A minibinder against an antibiotic biosynthesis monooxygenase family protein

The target was an antibiotic biosynthesis monooxygenase family protein, or possibly one domain of it, from the Bacteroidota/Chlorobiota group. The site lay toward its C-terminus, on loops and short stretches of helix and strand.

Target sequence: MIARTWHGVVPIEKGDAYYEYLLKTGLNDYQHTEGNLGLQVLRRSEGDKMHYFLITFWDSYEAIKAFAGEDYEKARYYPEDKAYLIEFEPFVTHYEVLYPPKR

The starting point was a helical minibinder of 79 residues: RSRVEILKDELYDLVKDAADREAAKELLRTFMFVDDLEELREAKRKAERIMEENDFSEEIREEFNEIMDEIEEVLEEEQ

Predicted starting complex, target first:
């Protein structure tokens, strides 16, 4: 099992709106992807910023490549993300899951 | 694919394995959300400054300058 992680930051006043935006655009894609085993969307406030941390779980790198392409460490964004993100990653980071969550 | 999108992919491939990962991140951020020629011009200036102010290899600097020359051609052609 592999965890694929992403971190982004939005203005605090857009914190709730960004989650609604993720529900409409990003999170649905994961739910319909073969080899995706689940996801977690985490957030925390820090002053005038809202941090978002997305963890997606996968059964193989083959499934990740089918979802993200051969260049699977590259972070990909919708054009509309520009309206929300003030900090973002050009790369996504992958980890081996040694103690998986319950399914 | 647009010529700009191809050049952004080339830039990603150039710096994705650079020793200074934080500098590589900052450089890639400059081009992430470029929508028009004014943003492209600003992104080029910022990326050139990041290349100058950080310790990238000479091979990376040479290829970066080639990519920036191609971006300048796009800027000149779209005027």

Every structure here was computed, and every verdict on binding was inferred from those models rather than measured.

On the target, Tyr77, Phe88, Pro90 and Phe91 offered a hydrophobic surface, bordered by charged residues such as Asp71, Lys74, Lys82 and Glu89. The binder met it with its first two helices, the adjoining loops and a little of the third helix. At each step, a script made substitutions in the binder's best design so far, the parent sequence, and the variant was judged against that parent.

With Lys8Arg, the binder was predicted to grip the target about as well as before. Neither side chain at this first-helix position made lasting contact with the target, and the charge was conserved. The parent sequence stayed.

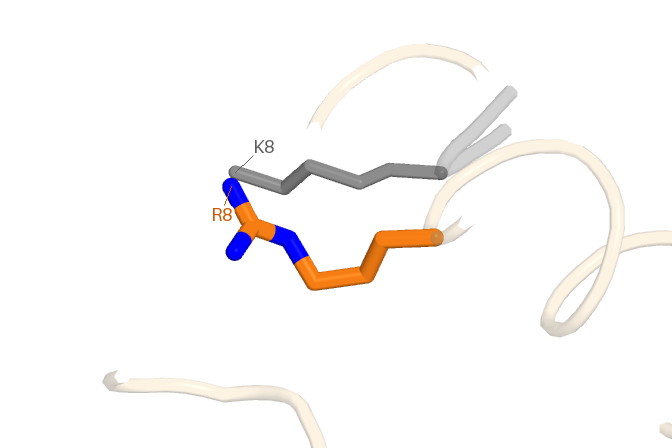
Lys8Arg, with no target residue near enough to draw; close-ups show old side chains in gray, new ones in orange and target residues in blue. Here and below, any dashes link polar atoms that lie close in one sampled model; the text goes by what most predictions agree on, which may be fewer bonds.

Asp13Phe with Phe33Tyr was computed to lower affinity sharply. Asp13 had sat near the like charge of the target's Asp71, while Phe33, in the loop after the second helix, lay against the target's Tyr77, Asp81, Lys82 and Phe88. The variant found no reliable placement, so neither substitution could be blamed individually.

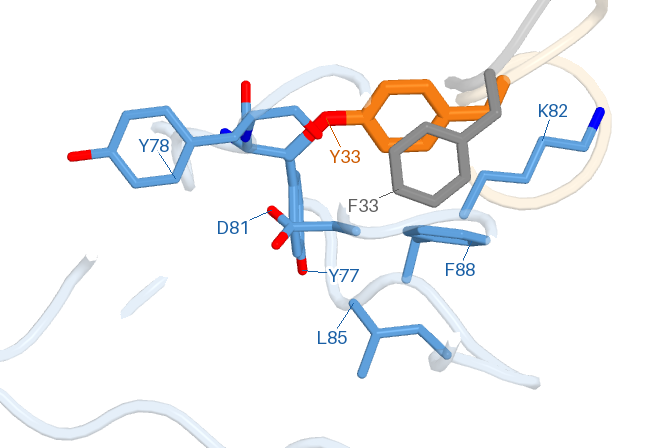
Phe33Tyr with the target's Tyr77, Asp81, Lys82 and Phe88.

For predicted binding, Arg29Pro with Phe33Met was neutral. Pro29, in the second helix, gave up arginine's salt bridge to the target's Glu89 and hydrogen bond to the Phe88 backbone, but rested on Phe88 and Pro90. Met33 kept Lys82 and Phe88, trading Tyr77 and Asp81 for Pro79. Elsewhere, the binder's Arg21 gained a salt bridge and its Lys25 lost one. Gains and losses may have cancelled, and the parent remained.

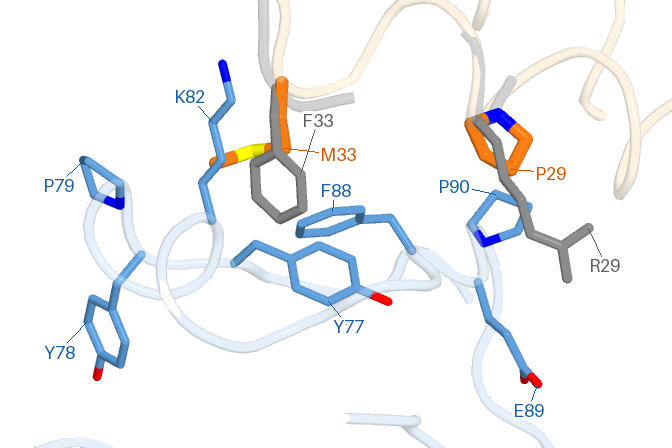
Arg29Pro and Phe33Met near the target's Pro79, Lys82, Phe88 and Pro90.

The modelled effect of Leu28Val with Phe33Trp was a reduction in binding, with no dependable pose. Leu28, in the second helix, had covered the target's Pro90 and Phe91. Valine may have been too short to reach them, or tryptophan too bulky for the space Phe33 filled.

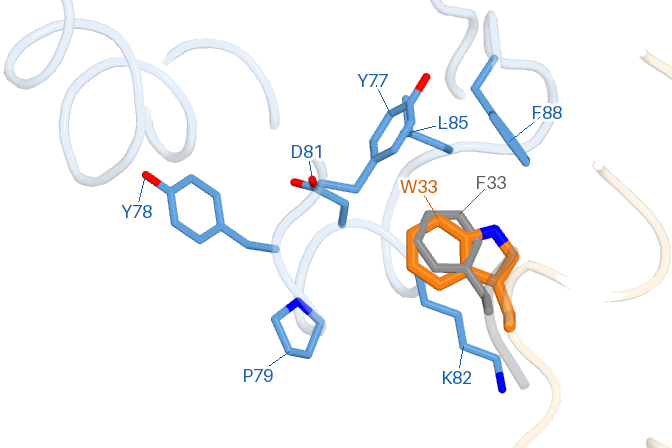
Phe33Trp with the target's Tyr77, Asp81, Lys82 and Phe88.

With Asp9Ser and Arg21Asn, the expected grip was far weaker, and the placement uncertain. In the first helix, Asp9 had formed a salt bridge with the target's Lys74; in the second, Arg21 had leaned on the target's Phe91. Shorter, uncharged replacements probably could not supply that pairing or reach.

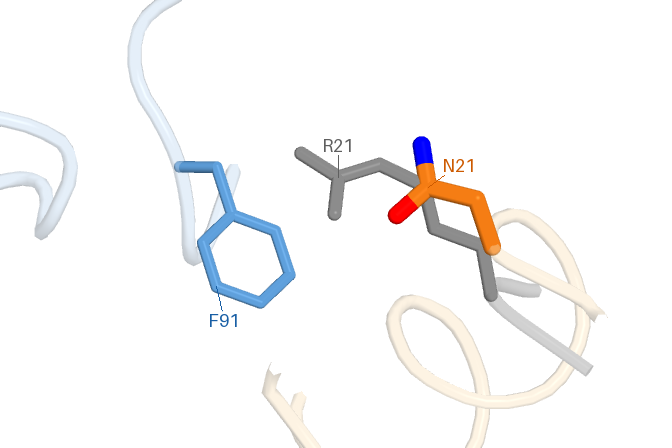
Arg21Asn beside the target's Phe91.

Arg29Tyr with Met32Leu came out as strongly affinity-lowering in the prediction, which settled on no convincing complex. Met32, late in the second helix, had touched the target's Tyr77, Phe88 and Pro90. Since proline had been tolerated at 29, lost charge seemed an incomplete explanation; the tyrosine ring or branched leucine may have fitted poorly.

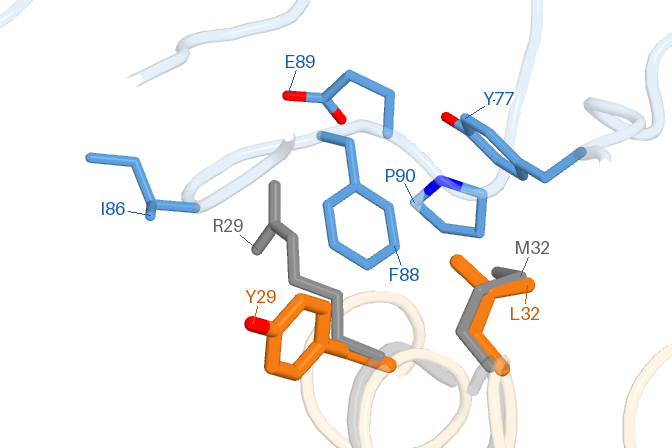
Arg29Tyr and Met32Leu near the target's Tyr77, Phe88, Glu89 and Pro90.

For computed binding, Arg21His with Asp35Arg was highly detrimental, and the pose was unresolved. The binder's loop residue Asp35 had paired with the target's Lys82, so arginine presumably turned attraction into repulsion. Histidine may also have fallen short of the target's Phe91.

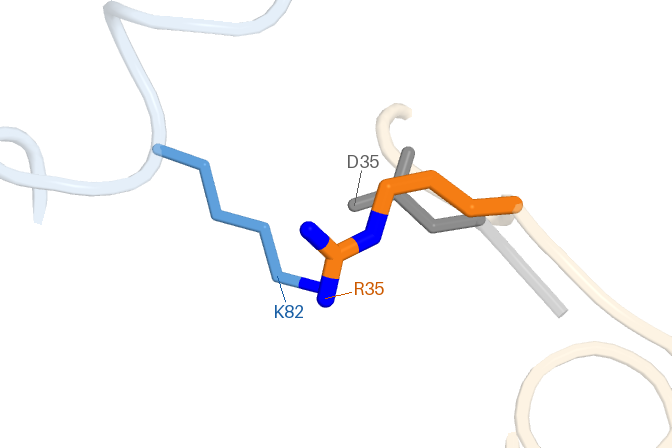
Asp35Arg beside the target's Lys82.

The predicted effect of Met32Thr was a large improvement. Threonine kept contact with the target's Tyr77 and Phe88 and let go of Pro90. The binder's Arg29 now reached Pro90 instead, and its Phe33 added the target's Leu85. A smaller side chain seemed to let its neighbours settle more closely. This variant became the parent sequence.

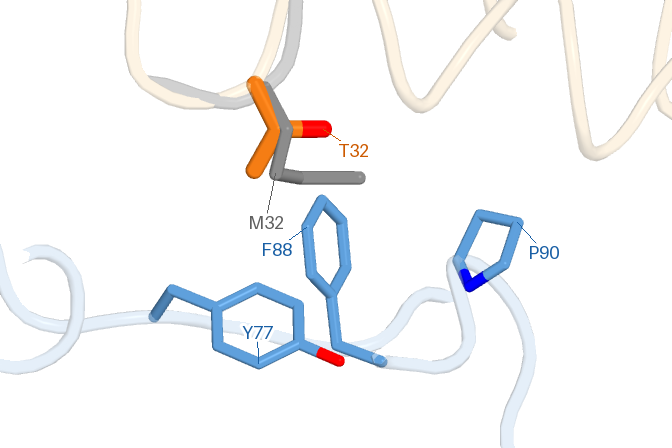
Met32Thr with the target's Tyr77, Phe88 and Pro90.

With Lys16Arg and Arg21Ala, the modelled binder held on much less well. Lys16, in the loop after the first helix, had by now formed a salt bridge with the target's Asp71. Arginine kept it and added Glu73 and Phe91, but Ala21 lost touch with the target, and the binder's Phe33 slipped off Leu85. The gains at 16 apparently could not offset those losses.

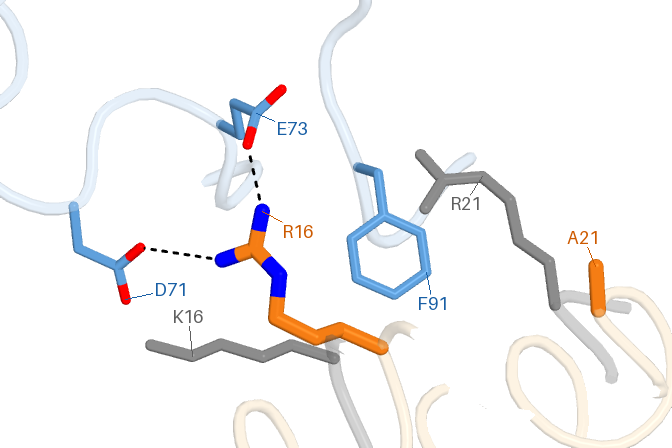
Lys16Arg and Arg21Ala near the target's Asp71, Glu73 and Phe91.

Tyr12Trp with Ala47Leu was predicted to enhance affinity. Tyr12, in the first helix, had lain against the target's Asp71, Lys74 and Phe91. Tryptophan gave up a hydrogen bond to the Lys74 backbone but kept that packing and extended it to Glu73. Position 47, in the third helix, stayed clear of the target, making the broader ring the likelier cause, though it was not tested alone. Both substitutions were carried forward.

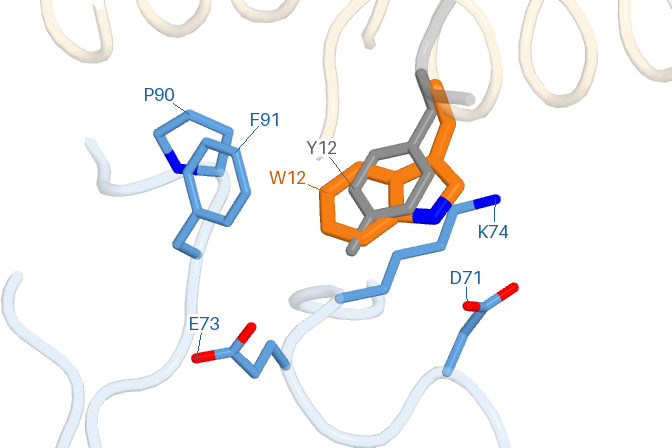
Tyr12Trp with the target's Asp71, Glu73, Lys74 and Phe91.

For expected binding, Trp12Arg with Arg29Asp was very damaging, leaving no trustworthy pose. The pair removed the binder's ring from beside the target's Phe91 and put an acid where Arg29 had paired with the target's Glu89. Lost packing and repulsion were both plausible causes.

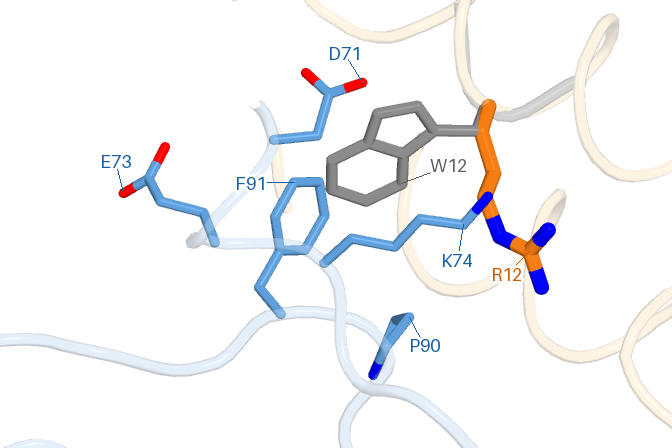
Trp12Arg, laid onto the parent's pose, near the target's Glu73, Lys74 and Phe91.

The computed effect of Lys25Glu was neutral. This second-helix residue still lay on the target's Pro90 and Phe91, although both it and the binder's Arg29 lost their salt bridges to Glu89. Packing therefore appeared to matter more here than charge. The parent kept its lysine.

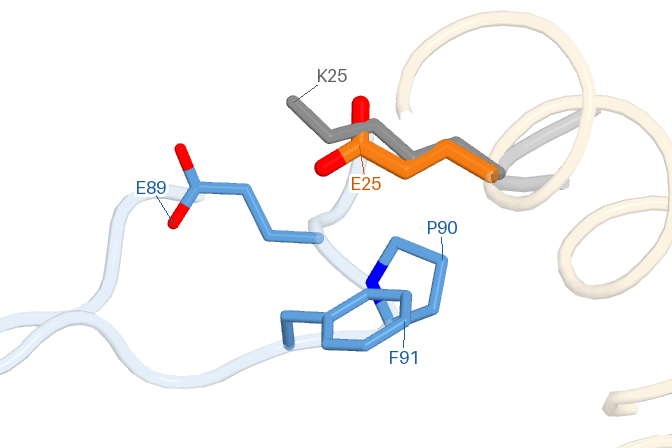
Lys25Glu with the target's Glu89, Pro90 and Phe91.

With Phe33Tyr and Glu39Arg, the predicted hold was far poorer. Tyr33 gained a hydrogen bond to the target's Tyr78 backbone, but lost Asp81, Leu85 and the backbone hydrogen bond to Lys82. In the third helix, Arg39 replaced a salt bridge to the target's Lys82 with a nearby like charge. The binder's Arg29 also lost its bond to the Phe88 backbone, suggesting a disturbance beyond the substituted positions.

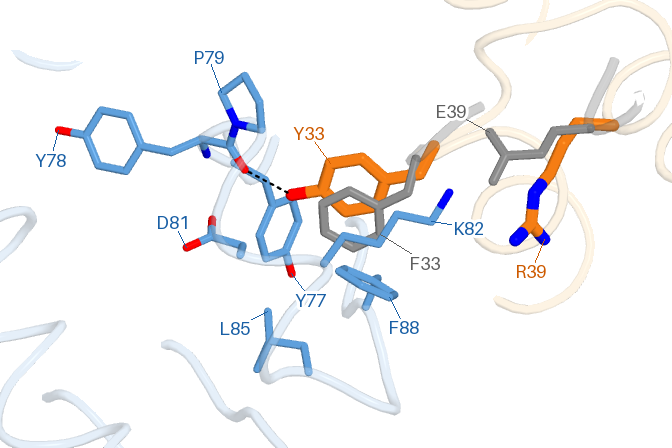
Phe33Tyr and Glu39Arg near the target's Tyr77, Tyr78, Lys82 and Phe88.

Glu52Arg with Leu75Ile was modelled as affinity-enhancing. These positions, in the third and fourth helices, made no persistent contact with the target before or after, so the contacts did not explain the gain. Both substitutions entered the parent sequence.

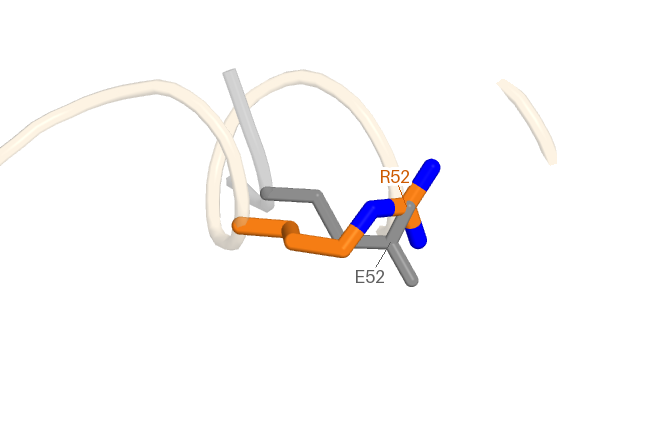
Glu52Arg, with no target residue near enough to draw.

For predicted binding, Leu28Val with Phe33Tyr was severely detrimental, and no clear pose emerged. Valine again shortened the side chain covering the target's Pro90 and Phe91, while tyrosine added a hydroxyl to the ring beside Tyr77 and Phe88. Either could have spoiled the fit.

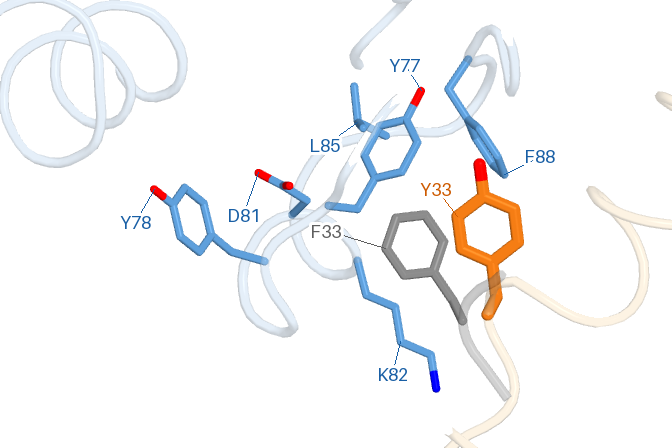
Phe33Tyr, laid onto the parent's pose, near the target's Tyr77, Lys82 and Phe88.

The expected effect of Asp9Gln with Arg21Tyr was a large reduction in binding. Gln9 reached the target's Lys74 with a hydrogen bond in place of a salt bridge. Tyr21 still touched Phe91 but lacked the salt bridge that Arg21 now made to the target's Glu73. Charge pairing appeared important at one or both positions.

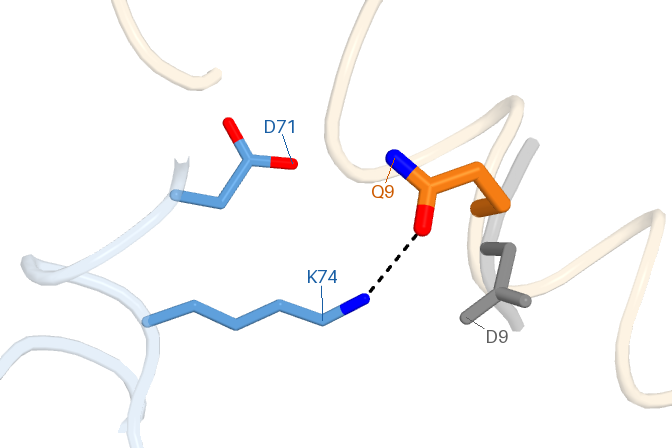
Asp9Gln near the target's Asp71 and Lys74.

With Trp12Glu, the computed grip was far worse and the binder could not be placed reliably. Tryptophan had spread across the target's Glu73, Lys74 and Phe91, and glutamate offered less surface and a negative charge near Glu73. This lone substitution supported the need for a large ring there.

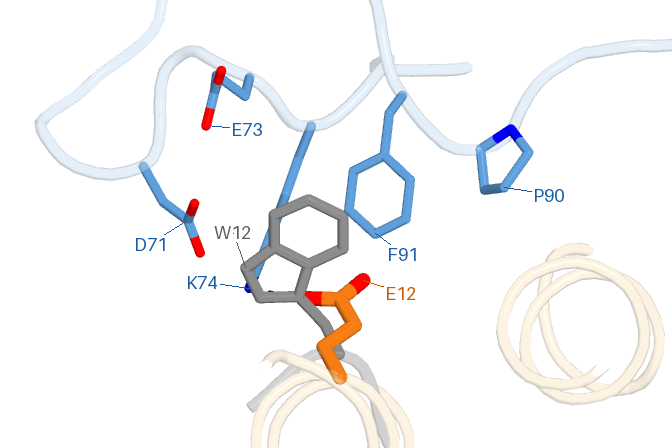
Trp12Glu with the target's Asp71, Glu73, Lys74 and Phe91.

Arg21Asn with Arg29Ala was predicted to cut affinity steeply, with no credible pose. The binder's two arginines had paired with the target's Glu73 and Glu89 while lying against Phe91, Phe88 and Pro90. Small, neutral replacements probably sacrificed both packing and attraction.

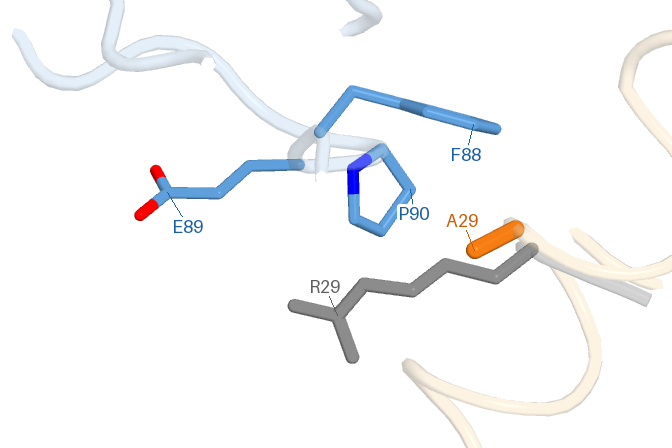
Arg29Ala near the target's Phe88, Glu89 and Pro90.

For modelled binding, Arg21Met with Phe33Tyr was strongly unfavorable, and the pose remained doubtful. Methionine had the length for the target's Phe91 but no charge for Glu73, and tyrosine again replaced the ring between Tyr77 and Phe88. Their contributions could not be separated.

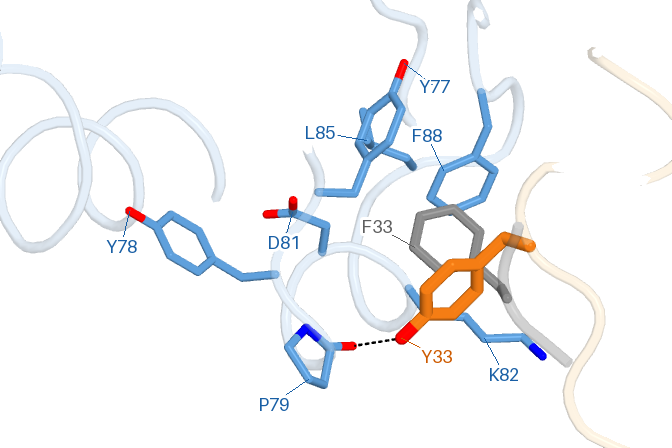
Phe33Tyr with the target's Tyr77, Asp81, Lys82 and Phe88.

The best design overall carried Tyr12Trp, Met32Thr, Ala47Leu, Glu52Arg and Leu75Ile. It was predicted to bind far better than the start, with a confidently modelled interface.

Final sequence: RSRVEILKDELWDLVKDAADREAAKELLRTFTFVDDLEELREAKRKLERIMRENDFSEEIREEFNEIMDEIEEVIEEEQ

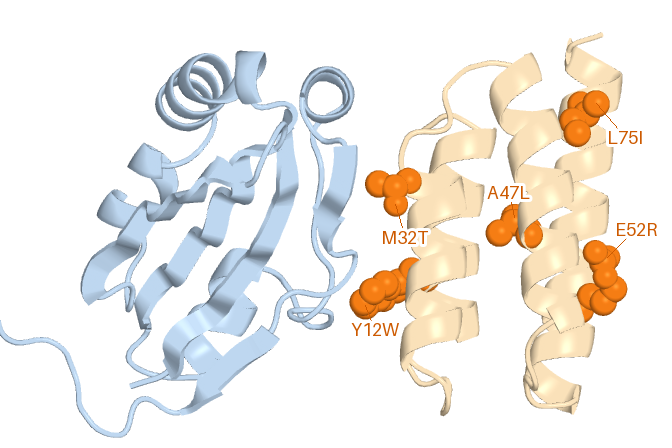
The whole final complex, with the target pale blue, the binder pale orange and side chains differing from the start as orange spheres.

Taken together, the predictions favored a binder that covered the target's hydrophobic surface closely. The clearest preferences were a large aromatic at binder position 12, against the target's Lys74 and Phe91, and a small threonine at 32, against Tyr77 and Phe88. Leu28 and Phe33 completed that cover, with methionine tolerated at 33 alongside Pro29. Binder positions 25 and 29 appeared to need a good fit on Pro90 and its neighbours more than a salt bridge to Glu89.

Around the rim, the predictions favored complementary charges: the binder's Asp9 for the target's Lys74, Arg21 for Glu73 with its long chain on Phe91, and Asp35 and Glu39 for Lys82. They argued against glutamate at 12 and, from paired substitutions only, against replacing Arg21, shortening Leu28, enlarging Phe33 to tyrosine or tryptophan, or facing the target's Lys82 with a positive charge.